The starting design is a helical minibinder of 91 residues, modelled against the F5/8 type C domain of the non-catalytic subunit of pseutarin-C, a venom prothrombin activator from Pseudonaja textilis. Every structure and binding effect described here is predicted by computation, not measured.

Target sequence: CKLPMGLASGIIQDSQISASGHVGYWEPKLARLNNTGKYNAWSIIKKEHEHPWIQIDLQRQVVITGIQTQGTVQLLQHSYTVEYFVTYSEDGQNWITFKGRHSETQMHFEGNSDGTTVKENHIDPPIIARYIRLHPTKFYNRPTFRIELLGC

Starting binder: QREREAKRFRRDYRKKYRELKEAGKEKQARILARAAKNPKFMEIVRLLNKLGAKNAAEALAAAVIDYRYDMGEPIESILDRHLRLLEKALQ

Backbone model:
């Protein structure tokens, strides 16, 4: 159960992708793995007292077993998320923090180390939910995502 | 050679400046005007052209506006950083 869920392919529609905010033209709808173009990712400036996140509404309960991420490059300048945590929800209002097996604290996922390479993280135990949020906690230049979700 | 490059630069700059003004983006246009006066702007454009870039002046203008207007970075810093990145890429 490790199928691409449709961010890269476009099966997941733009309206299903939202975020806490974005900078300039780096809109949430662009957060699709392997996206190309002048503005090809979601990106945001992290301000004091703000907690950035990007959300995918899968429109039904799904099983998520993996997350793939990329950063971006603009005129040789790399921007990427180095570390993030995950929350998920069935109703979009009540959120559960992913903790992995045998833990009482949030799991920190290792993110990217450049603006181009795909990093894959396994989700174990699988997340069963309709909504998923990625929450950047460490970044280079600024928090930035291109994403694919894996599951069924 | 240099005269042709300067003429092409001014045409590309004026096109982008006009587009910003017509879109009502006065602050972005002012940022571009100030950045274009800095000799490093033309130098970066020249280096980008050397690397085979299409529309080098437009690409740099967009990046400068992104970093200055959207992100608050000083113009001098943006230009210095891009020169360093290009010098490294040309080694």
């Amino acid at each position: 159960c490790k199928l691409p869920m449709g961010l890269a392919s476009g099966i997941i529609q733009d309206s299903q992708i939202s975020a806490s905010g974005h900078v300039g033209y780096w809109e949430p709808k662009l957060a699709r793995l392997n996206n190309t173009g002048k503005y090809n990712a979601w990106s945001i400036i992290k301000k004091e007292h703000e907690h950035p996140w990007i959300q995918i509404d899968l429109q039904r309960q799904v099983v998520i077993t993996g997350i793939q991420t990329q950063g971006t490059v603009q005129l040789l300048q790399h921007s990427y998320t180095v570390e993030y945590f995950v929350t998920y929800s069935e109703d979009g209002q009540n959120w559960i923090t992913f903790k992995g097996r045998h833990s009482e604290t949030q799991m920190h996922f290792e993110g990217n180390s450049d603006g181009t390479t795909v990093k894959e993280n396994h989700i174990d135990p699988p997340i069963i939910a309709r909504y998923i949020r990625l929450h950047p906690t460490k970044f280079y230049n600024r928090p930035t995502f291109r994403i694919e979700l894996l599951g069924c | 050679q240099r005269e042709r490059e300067a003429k092409r630069f001014r045409r590309d700059y004026r096109k982008k400046y006009r587009e910003l003004k017509e879109a009502g983006k006065e602050k972005q246009a002012r940022i571009l005007a100030r950045a274009a006066k800095n000799p490093k702007f033309m130098e970066i454009v020249r280096l980008l052209n050397k690397l085979g870039a299409k529309n080098a002046a437009e690409a740099l203008a967009a990046a400068v506006i992104d970093y200055r207007y959207d992100m608050g970075e000083p113009i001098e810093s943006i230009l210095d950083r891009h020169l360093r990145l290009l010098e490294k890429a040309l080694q």

The binder rests mainly on target loops, using its fourth and fifth helices. Binder residues L48, L60, A63 and H82 gather around the target's L75, while binder L85 and L86 cover the neighbouring target L76. Along helix 4, D66 hydrogen-bonds to target Y39 and Q74, D70 lies against target G24, and M71 nestles among target V23, I45 and R142. Binder K25 and R81 hydrogen-bond to target Y25 and Q77, respectively, and binder K16 sits near another positive charge, target K38.

Each step mutates the incumbent, the best binder so far, and is compared with it.

## Step 1: D66N

Binder D66, on helix 4, lies against target Y39 and hydrogen-bonds to both it and target Q74. What happens when D66N turns the acid into an amide?

The variant ranks far worse, and the starting design stays. No reliable pose emerges, so there are no new contacts to explain the loss. Asparagine removes the charge and replaces a hydrogen-bond acceptor with a donor, which may unsettle this particular interface.

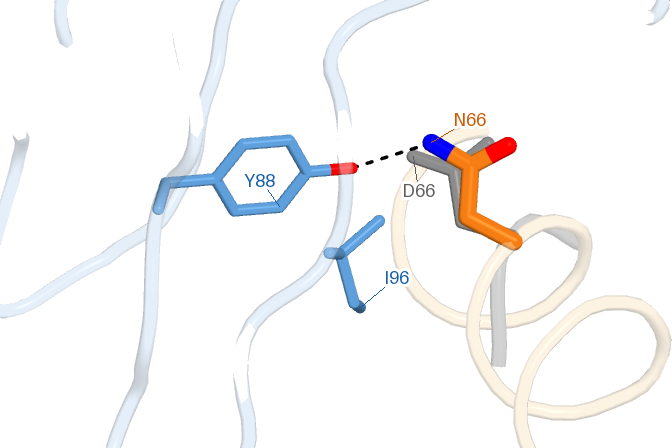
D66N is shown near target Y88 and I96, with the old binder laid onto the new pose, the old side chain gray, the new one orange and target residues blue. Dashes in these pictures mark polar contacts in a single prediction; only those that persist from model to model count as bonds in the text.

## Step 2: D66L+L86G

What if D66L puts a hydrophobic side chain beside target Y39 and Q74, while L86G removes the helix 5 leucine that touches target L76?

Predicted affinity falls steeply, and neither mutation is kept. The binder again cannot be placed with confidence. Leucine cannot make the aspartate's hydrogen bonds, and glycine tends to loosen helices, so either could contribute.

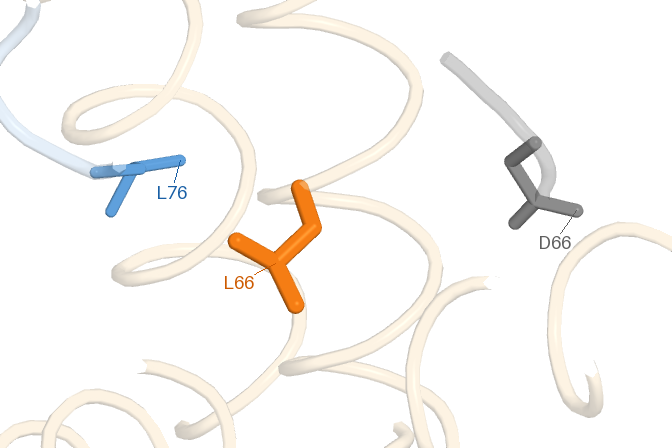
D66L is shown with target L76, the old binder superimposed on the new pose.

## Step 3: A53I+A63V

Binder A53 sits in a loop with no steady hold on the target, and A63, on helix 4, touches target L75. How does the design fare when A53I+A63V enlarges both?

It ranks better and becomes the incumbent. V63 reaches target Q74 as well as L75, while I53 makes no steady contact at this stage. Binder Y67 gains a hydrogen bond to target N141, and binder H82 leaves target L75. Fuller packing by valine is a plausible reason, though the two mutations cannot be separated.

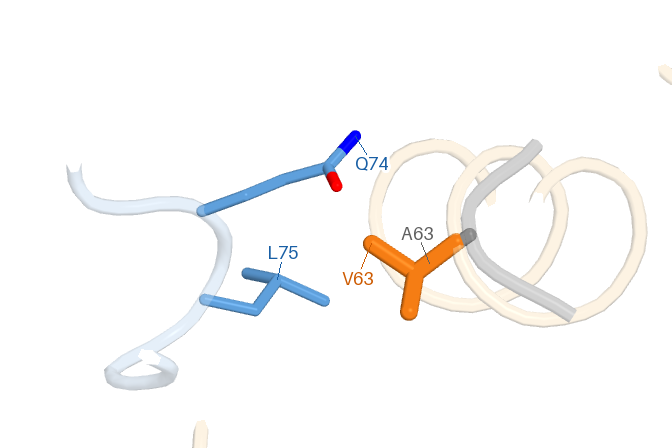
A63V is shown beside target Q74 and L75.

## Step 4: K16Y+L85H

K16Y removes the helix 1 charge near target K38, and L85H replaces the helix 5 leucine resting on target L76 and Q77. Where does the pair rank?

It ranks far worse and is dropped. Y16 has no steady partner, and H85 keeps only target L76. Binder E58 gains a salt bridge to target K38, but binder D66 loses its hold on target Y39 and Q74. Such distant changes suggest that the binder shifts, perhaps because the more polar histidine fits the leucine's place poorly.

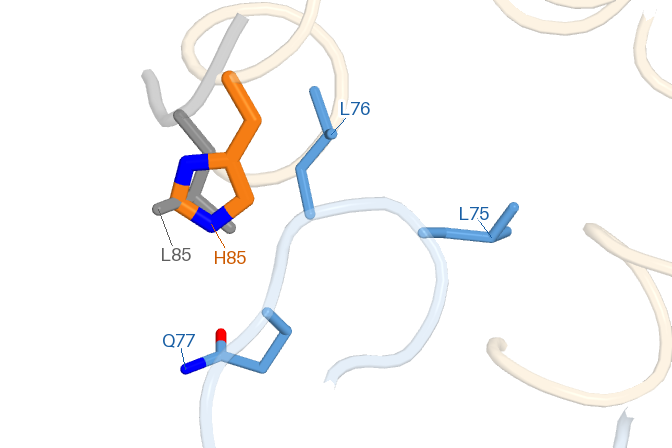
L85H is shown with target L75, L76 and Q77.

## Step 5: A62D

Binder A62, on helix 4, only grazes target K38. What does an acid do there, in A62D?

Predicted affinity rises, and A62D is carried forward. The aspartate lies against target K38 and forms a salt bridge with it. With no other mutation involved, pairing these opposite charges is the likely source of the gain.

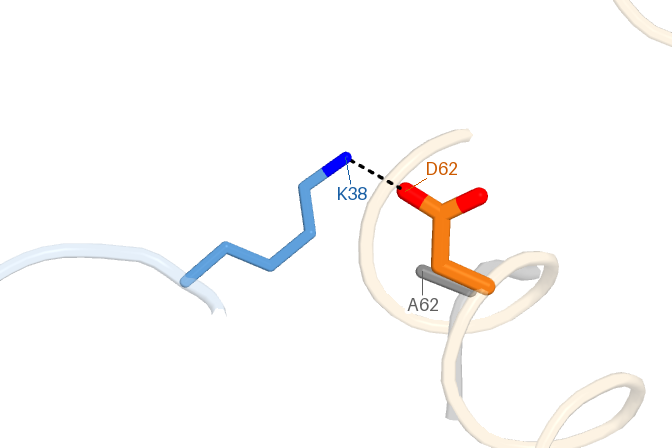
A62D is shown next to target K38.

## Step 6: V63L+R81S

Binder V63 touches target Q74 and L75, and R81, on helix 5, hydrogen-bonds to target Q77. What follows when V63L+R81S lengthens the first and shortens the second?

The variant probably ranks worse, so the incumbent stands. L63 has the same partners as valine, while S81 loses steady contact. Binder H82 gains a hydrogen bond to the backbone of target L75, and binder K16 comes near target K38. Losing the arginine's reach may be the cost, but the leucine could share the blame.

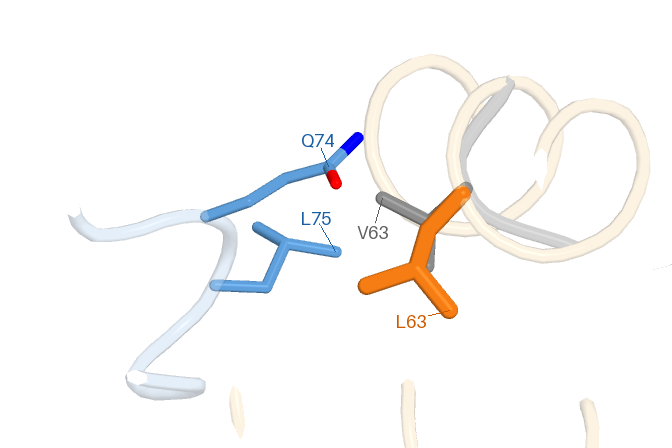
V63L is shown against target Q74 and L75.

## Step 7: V63Y+L85Y

How do tyrosines suit this surface, when V63Y replaces the valine on target Q74 and L75, and L85Y the leucine on target L76 and Q77?

This is expected to be a weaker binder and is set aside. Y63 adds a hydrogen bond to target Q77, and Y85 bonds to the backbone of target L76. Meanwhile, binder A59, Y67 and D70 lose their contacts with target L75, R142 and G24, respectively. The bulky rings may displace helix 4, costing more than the new bonds repay.

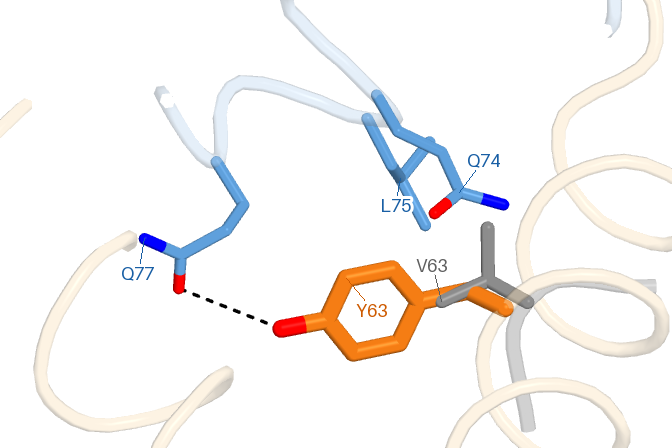
V63Y is shown with target Q74, L75 and Q77.

## Step 8: Y67S+L85V

In the incumbent, Y67 on helix 4 hydrogen-bonds to target N141 and R142, and binder L85 spans target L76 and Q77. What comes of shrinking both with Y67S+L85V?

Predicted affinity falls, leaving the incumbent in place. S67 has no steady contact, and V85 touches target L76 but not Q77. Both side chains seem too short for their former jobs, though their shares of the loss are unknown.

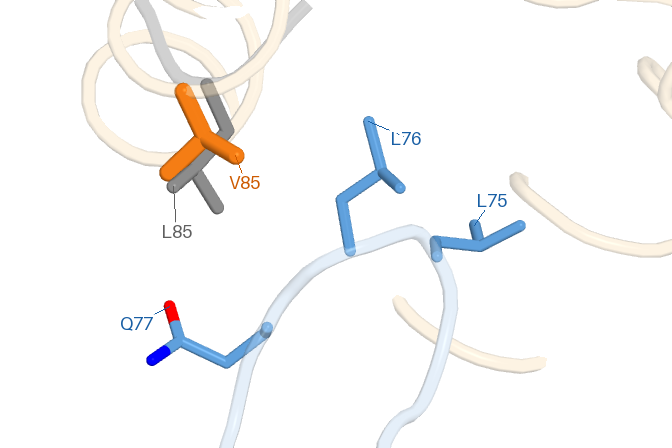
L85V is shown beside target L75, L76 and Q77.

## Step 9: L86E

Binder L86 leans on target L76. How does the design respond when L86E places a charge next to that hydrophobic side chain?

The ranking is about the same, and the mutation is not adopted. E86 still touches target L76, presumably through the nonpolar stem of its side chain. Binder A59 and L85 slip off target L75 and L76 without a clear penalty. The interface appears not to depend on leucine at position 86.

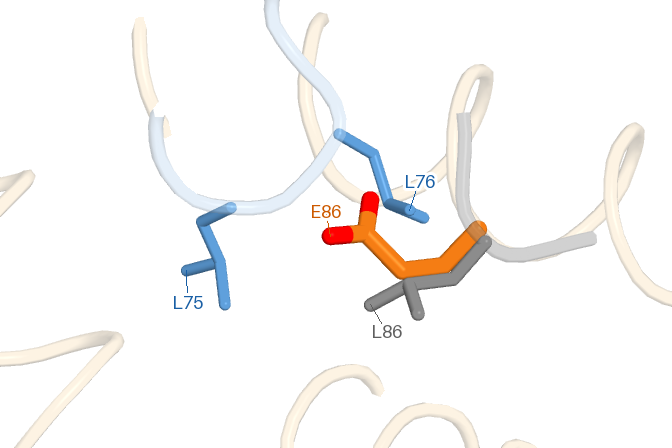
L86E is shown with target L75 and L76.

## Step 10: D66F

Binder D66 currently rests on target Y39 and hydrogen-bonds to it. What does the aromatic ring of D66F make of this position?

Predicted affinity is essentially unchanged, so aspartate stays. F66 settles against target V23, W26 and R142, while binder D70 loses target G24 and binder M71 loses target V23. New packing may offset what is given up. Asparagine and leucine may lack that option, but they were also tried in the starting design, which could rely more on D66.

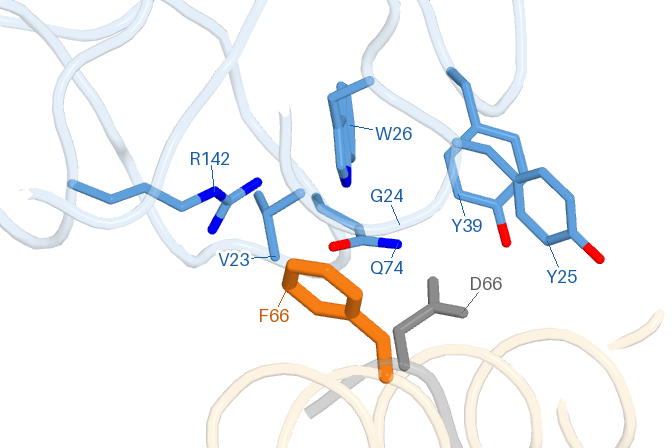
D66F is shown among target V23, G24, Y25, W26, Y39, Q74 and R142.

## Step 11: Y67Q

What happens when Y67Q swaps the tyrosine bonded to target N141 and R142 for another side chain capable of hydrogen bonding?

The design ranks worse, and tyrosine is retained. Q67 finds no steady partner, and binder A59 comes away from target L75. Polarity alone seems insufficient: the rigid ring probably holds its hydroxyl where the shorter, flexible glutamine cannot stay.

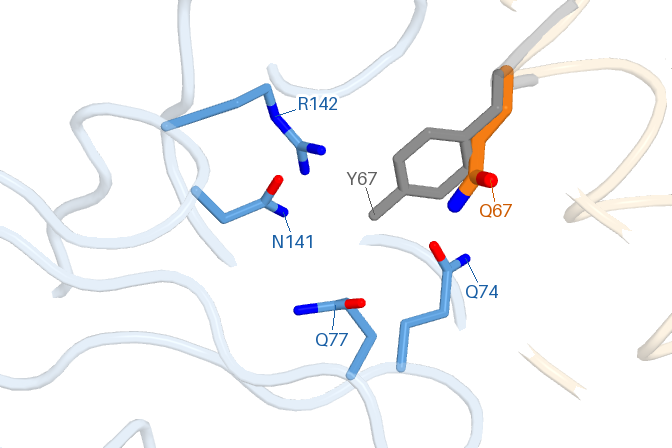
Y67Q is shown with target Q74, Q77, N141 and R142.

## Step 12: D62Q+A89F

Binder D62 forms the salt bridge with target K38, and A89, on helix 5, just brushes target L76. What is the net effect of D62Q+A89F?

The variant ranks about level with the incumbent and does not replace it. Q62 trades the salt bridge for a hydrogen bond to target Y39, F89 presses against target L76, and binder A59 loses target L75. Gains and losses may cancel, or each mutation may matter little.

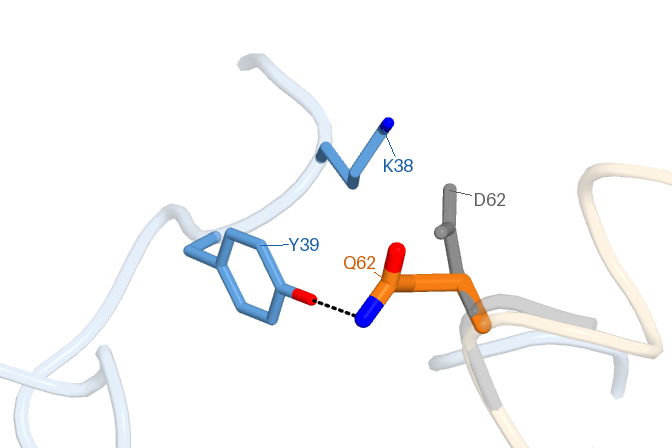
D62Q is shown near target K38 and Y39.

## Step 13: Y67D

Binder Y67 bonds to target N141 and the positively charged target R142. How does a negative charge fare there, in Y67D?

A weaker binder is expected, and the incumbent holds. D67 makes no steady contact, and binder D70 lifts off target G24. Aspartate could complement the arginine in principle, but it is probably too short to reach.

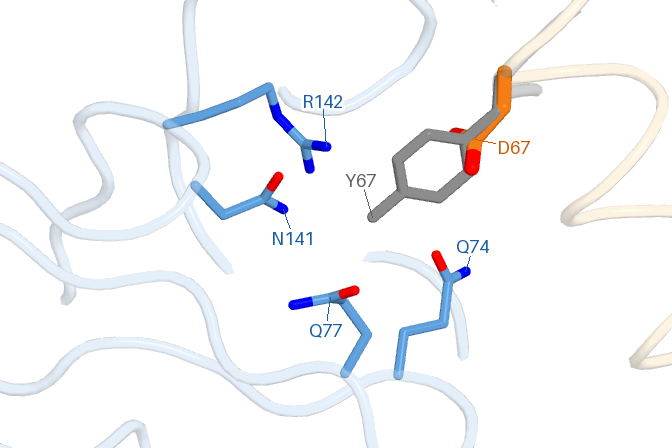
Y67D is shown alongside target Q74, Q77, N141 and R142.

## Step 14: A59Q+D70F

On binder helix 4, A59 touches target L75 and D70 touches target G24. What results from the larger side chains of A59Q+D70F?

Predicted affinity rises slightly, and both mutations enter the incumbent. Q59 stays on target L75, and F70 covers target Y25 as well as G24, although binder K16 again approaches target K38. A flat ring plausibly suits the surface of a glycine and a tyrosine, but the small gain belongs to the pair.

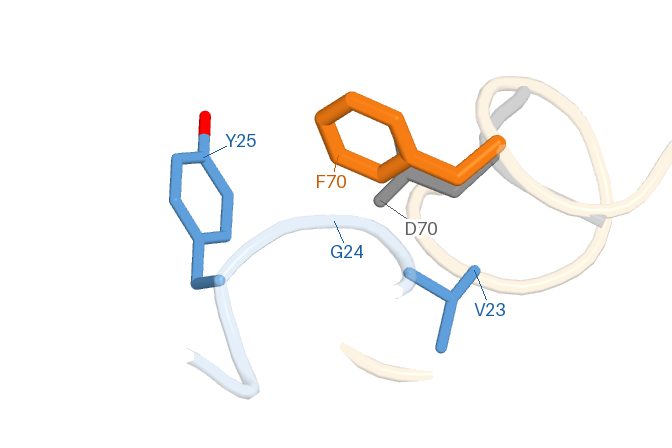
D70F is shown with target V23, G24 and Y25.

## Step 15: L86A

What happens when L86A cuts the binder leucine lying against target L76 back to a methyl group?

The variant ranks better and takes over as incumbent. A86 hardly reaches target L76, but binder L48, on helix 3, now touches that residue, and binder D66 regains its hydrogen bond to target Q74. A small side chain that favors a helix may let the binder seat more closely. This fits the earlier tolerance of glutamate, while glycine was only tried together with D66L.

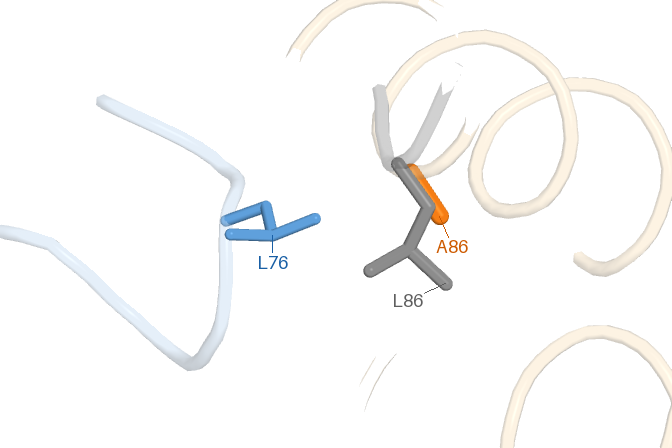
L86A is shown beside target L76.

## Step 16: Y67V

Binder Y67 still bonds to target N141 and R142. How does a compact hydrophobic residue, introduced by Y67V, compare?

Predicted affinity drops, and the mutation is discarded. V67 has no steady contact. The hydrogen bonds from binder K25 to target Y25 and from binder D66 to target Q74 also disappear, despite some new packing elsewhere. Like the other replacements here, valine probably lacks the tyrosine's reach.

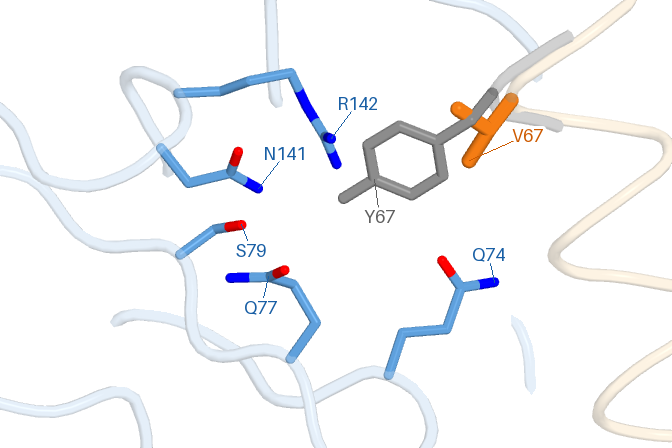
Y67V is shown with target Q74, Q77, S79, N141 and R142.

## The final design

The best design is the incumbent from step 15, carrying A53I+A59Q+A62D+A63V+D70F+L86A. It ranks far better than the start, and its interface is predicted with confidence.

Final binder: QREREAKRFRRDYRKKYRELKEAGKEKQARILARAAKNPKFMEIVRLLNKLGIKNAAEQLADVVIDYRYFMGEPIESILDRHLRLAEKALQ

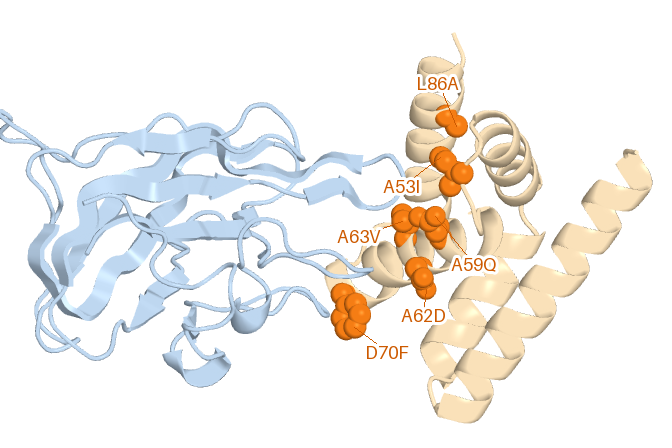
The whole final complex is shown with the target pale blue, the binder pale orange and the side chains that differ from the start as orange spheres.

## What this target wants

The predictions favor a close-fitting, largely nonpolar cradle for target L75 and L76. Binder L48, I53, Q59, L60 and V63 surround the first, while L48 and L85 cover the second. Valine at binder position 63 and leucine at 85 are favored, although their alternatives were only tried in pairs of mutations. At 86, alanine ranks above leucine.

Around that cradle, the favored binder offers an acid at 62 for target K38, aspartate at 66 for target Y39 and Q74, and arginine at 81 for target Q77. Positions 62 and 66 show some latitude when other contacts are gained. Binder F70 and M71 supply broad hydrophobic surfaces for the target loop from V23 to Y25. The most consistent preference is tyrosine at binder position 67, reaching target N141 and R142.

The predictions argue against shorter side chains at 67, tyrosines at both 63 and 85, K16Y together with L85H and, at least in the starting design, asparagine at 66.